Researcher: The target is the PTS EIIA type-4 domain of DhaM, the phosphoryl donor subunit of PEP-dependent dihydroxyacetone kinase from Klebsiella michiganensis: MVNLVIVSHSARLGEGVGELARQMLMNDGCKLAIAAGIDDPASPIGTDPIKVMEAIESVADADHILVMMDIGSALLSAETALDLLDPAIAAKVRLCAAPLVEGTLAATVSAAAGAGIDKVIEDAMNALEAKRVQL

The starting binder is an antibody Fv: VH: EVQLVQSGAEVKKPGSSVKVSCKASGGTYKYYADSWVRQAPGQGLEWMGVIFNVRGKTNYAQKFQGRVTITADESTSTAYMELSSLRSEDTAVYYCARTVIDTGYAKRIYYWGQGTLVTVSS VL: NFMLTQPHSVSESPGKTVTISCTRSSGSIGDKRVQWYQQRPGSAPTTVIYDNSKRFSGVPDRFSGSIDSSSNSASLTISGLKTEDEADYYCQSGVRGSLSYVFGGGTKLTVL

Backbone model:
């Protein structure tokens, strides 16, 4: 069982990707959590490593947790979250380099179908190909 | 910019305890981790432990487990390291080091205190 | 648990280039980002490289850091050596999924 976490610098972007991904969950094959933006009206764009940690904790009842991210600086927040997590939970976490939107949608479909973590990552990393062949 | 100022040098007898303070000033950051690192005369850097300000999470090096306690007082912006059951081998300069975790585009900033000499002698 | 092994000392002439190695004994060097600290005699350490290769504020661009997965090591490279670069240098990493630090044994750099 693979659960997903969406990490984004923008709360609106994270919520939008989450909305699309949940529409792919026509069954209860995986859980999805969102860690997006920071709670600061003066500076709302960014990633909060505590939000990332809490999102991972909320879906930790799985064999693996796959973290999807929008841009490279989100990686540092995810790495900080790993340092703060219970070691047993952190050992289940994989960080994915796939593009946020297409990768999360492909990963959601794959995880909901019961695929193992390596297949879910492979499908996320190949998500661009489906769009490319339709051009 | 963060500045870390540590308490003054101490001379202690074997079997006693020492508590070193580290006061931060010059910046307000939501998330940070304060590590304690010591250096015996002529030796390298030795990590003792860390406290993260959120949830007060600590982690101690195995060598010091049971003898070291790291705490923080957010109201005074001060971290503390207490080392008990002192031996002559505990004679060292004790440093605090802060890693600041910026929530913007997630960068880390590393600061060091000036060091505190603790001498353990009869 | 793992160790970070550095050469005990290195030396080189002014204007030349030196590389200080930091080899991880088990697990992958890529599991955690590597920092490099400089310590002059009688002084506290200061950060020169963080996150494998990024220079800390005010550090000259002749300092560079890298990692090499094939040798499971990190490297600090100092080009255009100056006498003020003479110091002890420490690498530091940690355990993935833990708030922990592991220091290398330190390397004494002599500029002859």
């Amino acid at each position: 069982m693979v659960n997903l976490v969406i990490v984004s610098h923008s709360a609106r972007l994270g919520e939008g990707v989450g909305e699309l991904a949940r529409q792919m969950l026509m069954n209860d094959g995986c859980k999805l959590a969102i860690a997006a933006g920071i709670d600061d009206p003066a500076s709302p764009i960014g990633t909060d490593p505590i939000k990332v940690m809490e999102a991972i904790e909320s879906v930790a009842d799985a064999d693996h947790i796959l973290v999807m991210m929008d841009i490279g600086s989100a990686l540092l927040s995810a790495e900080t979250a790993l340092d703060l997590l219970d070691p047993a939970i952190a050992a289940k976490v994989r960080l994915c380099a796939a593009p946020l939107v297409e990768g999360t949608l492909a990963a959601t479909v794959s995880a909901a179908a019961g695929a193992g973590i390596d297949k879910v990552i492979e499908d996320a990393m190949n998500a661009l190909e489906a769009k490319r062949v339709q051009l | 910019e963060v500045q870390l100022v540590q308490s003054g040098a101490e001379v202690k007898k074997p079997g006693s305890s020492v508590k070193v303070s580290c006061k931060a000033s010059g910046g307000t950051y939501k998330y940070y981790a304060d590590s304690w690192v010591r250096q015996a005369p002529g030796q390298g850097l030795e990590w003792m432990g860390v406290i993260f300000n959120v949830r007060g999470k600590t982690n101690y090096a195995q060598k010091f487990q049971g003898r070291v306690t790291i705490t923080a007082d957010e109201s005074t912006s001060t971290a503390y390291m207490e080392l008990s059951s002192l031996r002559s081998e505990d004679t060292a300069v004790y440093y605090c080091a802060r890693t600041v975790i910026d929530t913007g585009y997630a960068k880390r900033i590393y600061y060091w205190g000036q060091g505190t000499l603790v001498t353990v002698s009869s | 648990n793992f160790m970070l092994t550095q050469p005990h000392s290195v030396s080189e002439s002014p204007g030349k280039t030196v590389t200080i190695s930091c080899t991880r004994s088990s697990g992958s060097i890529g599991d955690k980002r590597v920092q490099w600290y400089q310590q002059r005699p009688g002084s506290a350490p200061t950060t020169v490289i963080y996150d494998n290769s990024k220079r800390f504020s005010g550090v000259p661009d002749r300092f560079s850091g890298s990692i090499d997965s094939s040798s499971n090591s990190a490297s600090l490279t100092i080009s255009g050596l100056k006498t003020e670069d003479e110091a002890d240098y420490y690498c530091q990493s940690g355990v993935r999924g833990s708030l922990s630090y592991v220091f290398g044994g330190g390397t004494k750099l002599t500029v002859l």

How does it sit?

Modeller: Every structure and outcome here reflects a computed picture of the interface rather than a measurement. Binder residues carry HC or LC for heavy or light chain, numbered sequentially along each; unprefixed residues are the target's.

Salt bridges join HC K30 to D48, HC R55 to E54 and E57, LC K32 to D83, and LC R33 to E79. HC Y31, HC F52 and HC V54 gather around I50, while HC K57 and LC R96 hydrogen-bond to target backbone.

Researcher: What does HC T103->Y/Y105->K do? HC T103 shares a backbone hydrogen bond with T47, and HC Y105 lies against H9 and I71.

Modeller: Predicted affinity increases, so this variant becomes the parent, the design on which further mutations build. HC Y103 only grazes T47 and HC K105 has no lasting partner, but HC R108 trades its T80 hydrogen bond for an E79 salt bridge. That rearrangement may help, though neither mutation can be credited alone.

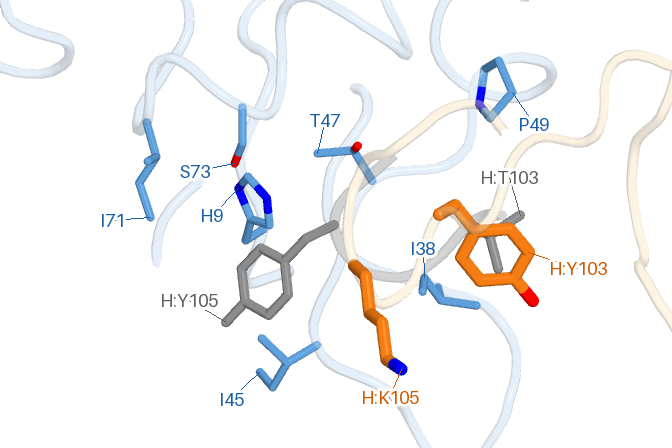
HC T103->Y/Y105->K near H9, T47 and I71, with old side chains gray, new ones orange and target residues blue. In every panel, a dashed line is a polar contact in that particular model; the text follows the consensus of the predictions, so the two can differ.

Researcher: And LC R33->M, changing an arginine that rests against E79 and pairs with its charge?

Modeller: It is predicted to bind far worse. Methionine merely brushes L76 and E79, and the HC R55 bridge to E54 also goes. E79 probably needs a polar partner here.

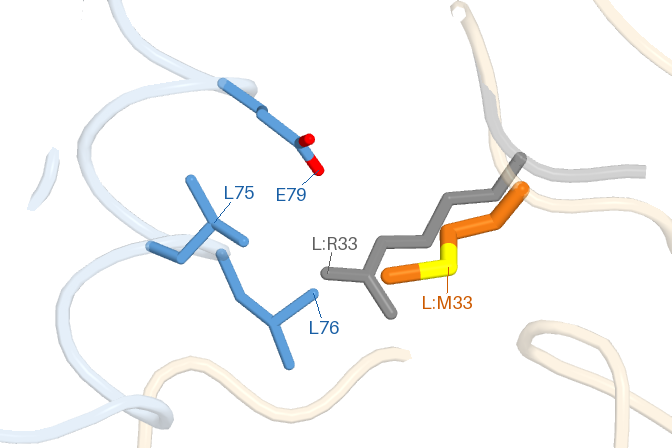
LC R33->M beside L75, L76 and E79.

Researcher: What about HC Y103->T/LC R33->Y, where the parent has the faint T47 contact and that E79 bridge?

Modeller: Predicted affinity is about unchanged, and the parent stays. HC T103 makes a backbone hydrogen bond with S73, and LC Y33 hydrogen-bonds to E79. A neutral donor may thus substitute for the charge, although the two mutations could be offsetting each other.

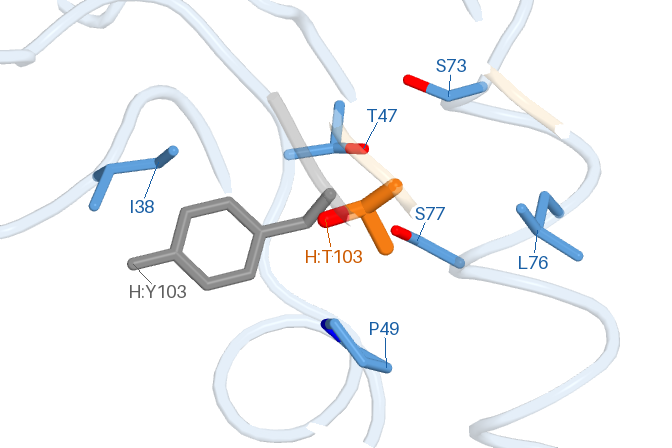
HC Y103->T near T47, P49 and S73.

Researcher: HC V54 contacts I50, HC K57 bonds to the backbone of L84 and L85, and LC D51 skims L76. How does HC V54->M/HC K57->I/LC D51->Q fare?

Modeller: The predicted effect is strongly negative. Methionine keeps I50, and glutamine finds no stable contact. Isoleucine still meets L84, but its side chain cannot donate hydrogen bonds, a plausible cost that this variant doesn't isolate.

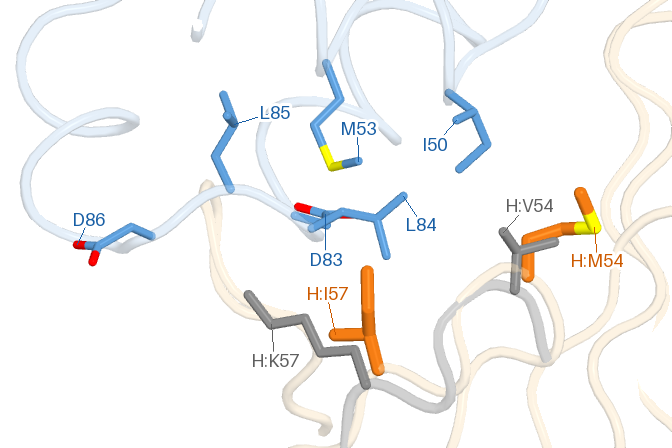
HC V54->M/K57->I with I50, L84 and L85.

Researcher: Take LC R33->L/G97->Y. The arginine bridges to E79, and the glycine is just within reach of L82, D83 and A90.

Modeller: That is expected to reduce affinity. Tyrosine settles against L82 and A90, but leucine leaves the interface. Losing a polar partner for E79 again seems a likely contributor.

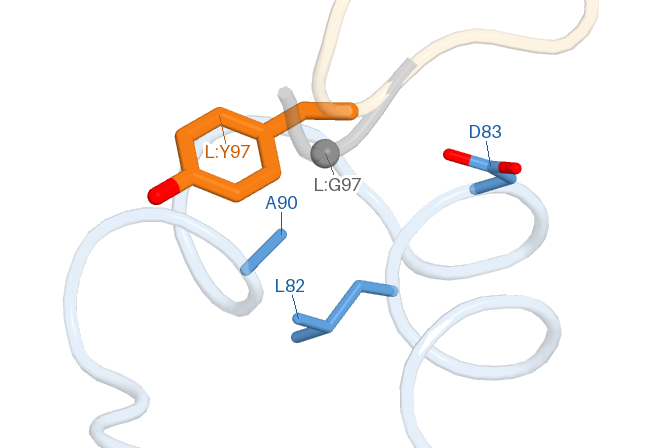
LC G97->Y beside L82, D83 and A90.

Researcher: And HC Y31->F/I101->A/R108->Q? The tyrosine hydrogen-bonds to D48 and covers P49 and I50, the isoleucine grazes T80, and the arginine bridges to E79.

Modeller: Predicted affinity decreases. Phenylalanine retains P49 and I50, while glutamine and, faintly, alanine meet L76. The links from these positions to D48 and E79 vanish, suggesting that packing doesn't replace them, though each mutation's share is unknown.

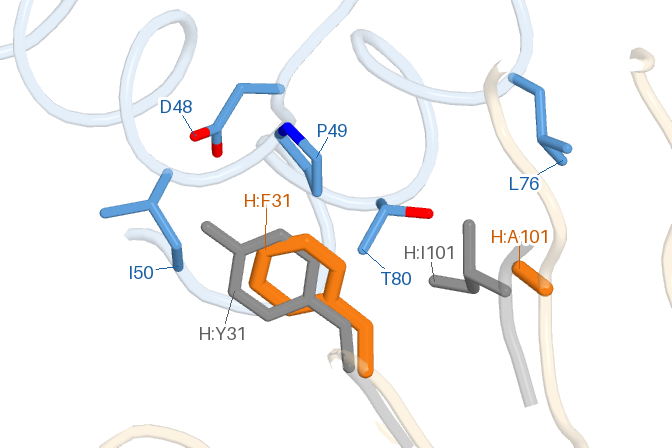
HC Y31->F/I101->A with D48, P49, I50, L76 and T80.

Researcher: What happens with HC A106->W/LC G97->W? The alanine sits against S73, and the glycine has only those light contacts.

Modeller: This variant is predicted to bind worse. HC W106 reaches H9, G46 and S73, and LC W97 covers L82, A90 and A91, yet LC R96 loses its bond to the V93 backbone. The added bulk may disturb neighbouring interactions.

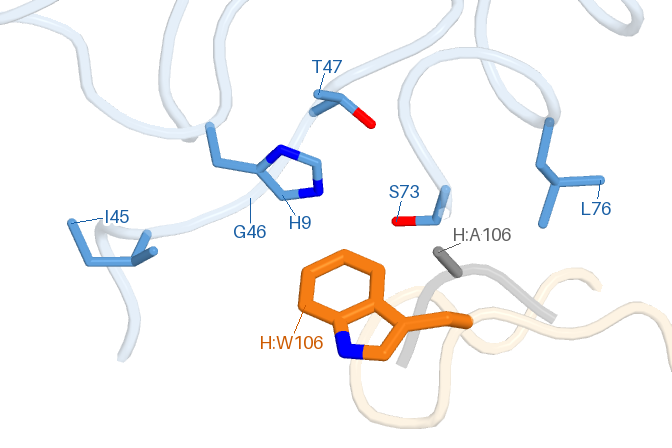
HC A106->W near H9, G46 and S73.

Researcher: Consider HC Y31->N/HC R108->N/LC L99->Y. The old residues engage D48 through I50, E79 and D83, respectively.

Modeller: Predicted affinity decreases sharply. The binder has no reliable modelled placement, so new contacts can't be described. This is another unfavourable variant that replaces both HC Y31 and HC R108, hinting that at least one matters.

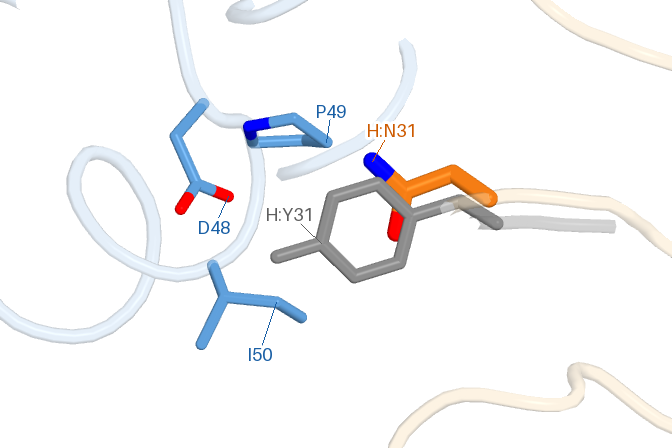
HC Y31->N with D48, P49 and I50.

Researcher: How about LC G97->L/L99->R? The glycine lightly meets D83 and nearby residues, and the leucine leans on D83.

Modeller: It is expected to reduce affinity greatly. LC L97 contacts D83 and forms a backbone hydrogen bond there, but LC R99 holds nothing consistently. HC R55 loses its E54 bridge and HC K57 its L84 hydrogen bond, so a shifted pose may be responsible.

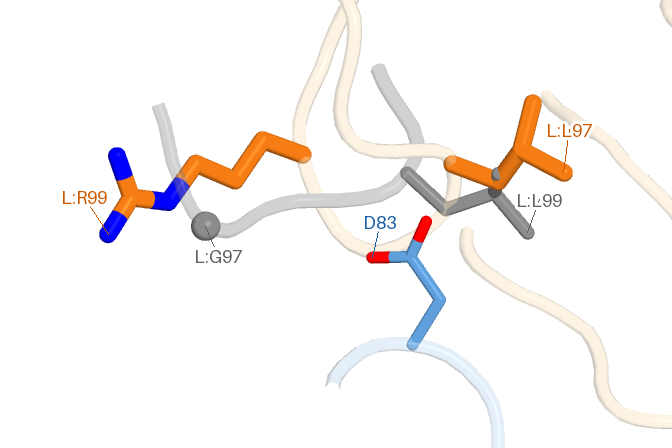
LC G97->L/L99->R near D83, with the old binder laid onto the new pose.

Researcher: And HC Y103->I alone, replacing the tyrosine that grazes T47?

Modeller: The predicted effect is positive, and this becomes the parent. Isoleucine nestles against P49, L76 and S77, with a backbone hydrogen bond to S73. Threonine makes that bond too, so the gain probably comes from the nonpolar side chain's fit.

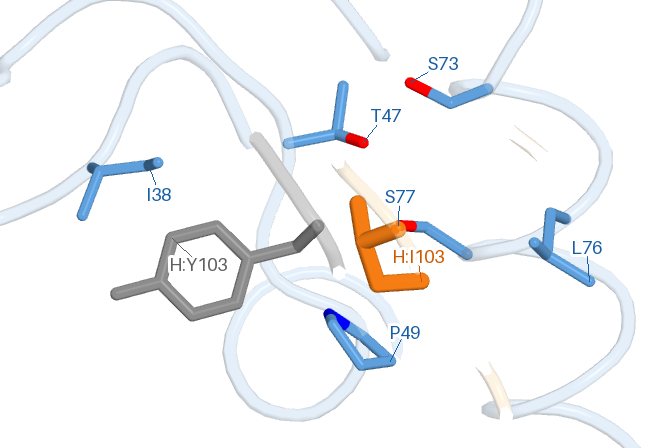
HC Y103->I among P49, S73, L76 and S77.

Researcher: What does HC V54->M do by itself, at the valine contacting I50?

Modeller: Predicted affinity decreases. Methionine still meets only I50, and the other contacts persist, so they don't explain the drop.

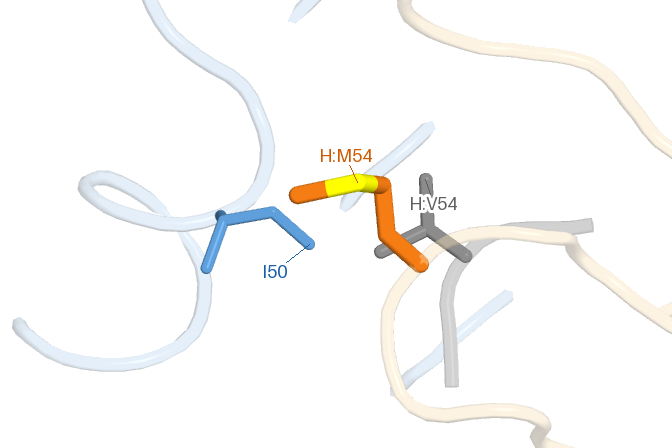
HC V54->M beside I50.

Researcher: What of HC V54->M/HC K107->R/LC L99->R? The valine meets I50, the lysine brushes L76, and the leucine rests on D83.

Modeller: Together they are expected to enhance affinity, and all are carried into the new parent. HC M54 now spans I50, T80 and L84, while HC R107 still only brushes L76. LC R99 hydrogen-bonds to the backbone of D83, L84 and L85, at a helix end where exposed carbonyls should suit arginine. Both HC M54 and LC R99 also appear in unfavourable variants, so the benefit seems to depend on context.

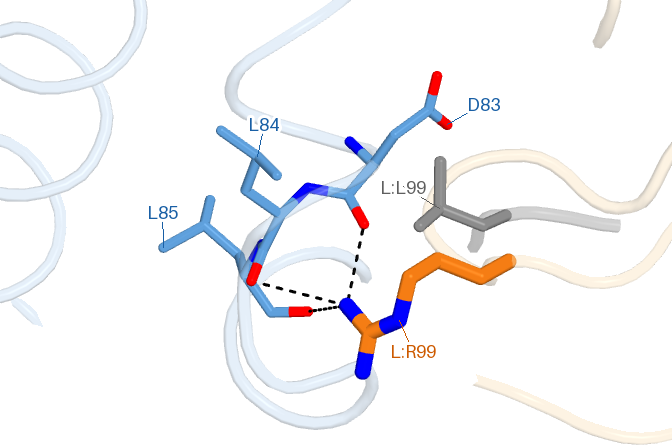
LC L99->R with D83, L84 and L85.

Researcher: HC F52 now lies against D83 and L84. What about HC F52->Y?

Modeller: The predicted effect is roughly neutral, so the parent is kept. Tyrosine adds a hydrogen bond to D83, but HC I103 loses its bond with S73, and LC R96 those with A90 and V93. Gain and losses may cancel.

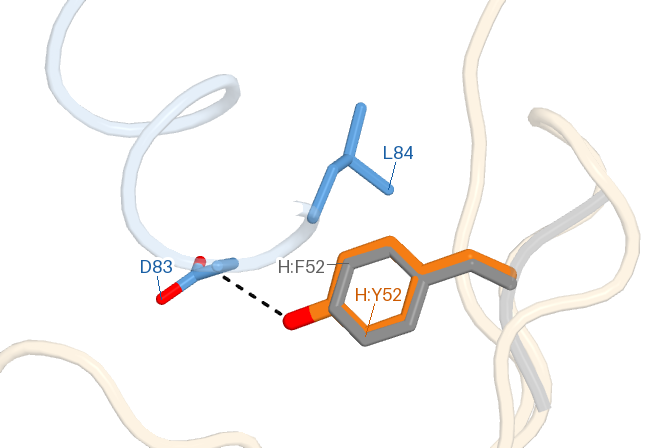
HC F52->Y beside D83 and L84.

Researcher: And HC I103->F, where isoleucine fits against P49, L76 and S77?

Modeller: Phenylalanine is predicted to bind worse. It keeps those contacts and the backbone bond, adding packing with S73 and T80, while LC R99 stops leaning on D83. Since tyrosine also trails isoleucine, this site probably prefers a compact aliphatic group to a ring.

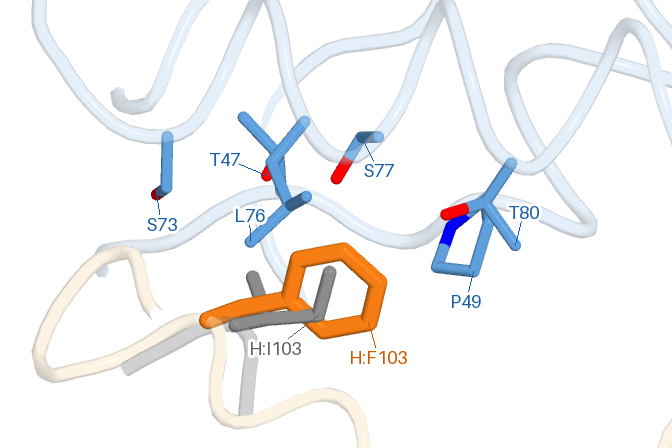
HC I103->F among P49, S73, L76, S77 and T80.

Researcher: Which design comes out best overall?

Modeller: The one with HC V54->M/T103->I/Y105->K/K107->R and LC L99->R, which has a confidently modelled interface and is predicted to bind far better than the start: VH: EVQLVQSGAEVKKPGSSVKVSCKASGGTYKYYADSWVRQAPGQGLEWMGVIFNMRGKTNYAQKFQGRVTITADESTSTAYMELSSLRSEDTAVYYCARTVIDIGKARRIYYWGQGTLVTVSS VL: NFMLTQPHSVSESPGKTVTISCTRSSGSIGDKRVQWYQQRPGSAPTTVIYDNSKRFSGVPDRFSGSIDSSSNSASLTISGLKTEDEADYYCQSGVRGSRSYVFGGGTKLTVL

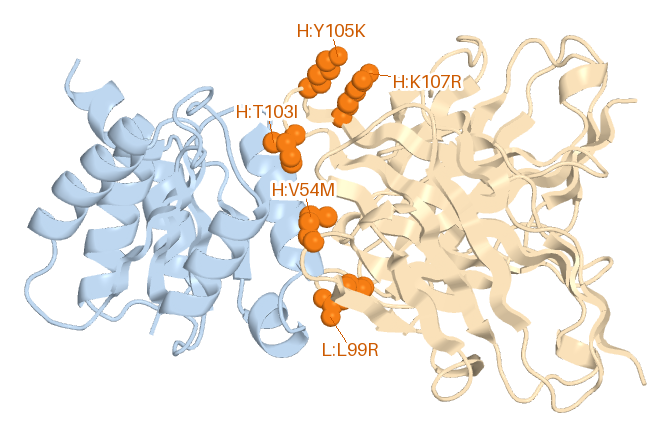
The final complex, with the target pale blue, the binder pale orange and side chains differing from the start as orange spheres.

Researcher: So what does this target want from a binder?

Modeller: The predictions favor nonpolar packing combined with basic or hydrogen-bonding side chains. For packing, they favor branched aliphatic HC I103 against P49, L76 and S77, with HC F52 at L84. The target's acids take charged or polar partners: HC Y31 for D48, HC R55 for E54, HC R108 and LC R33 for E79, and LC K32 for D83. Long donors at HC K57, LC R96 and LC R99 reach the backbone around L84, A90 and V93. HC M54 and LC R99 are favored only as part of the combination with HC R107.

The predictions argue against nonpolar residues at LC 33, aromatic rings in place of HC I103, and combinations that strip polar contacts from HC 31, HC 57 or HC 108. Bulk at LC 97 is also suspect, though it never appears alone. Extra contact is not enough by itself to raise predicted affinity.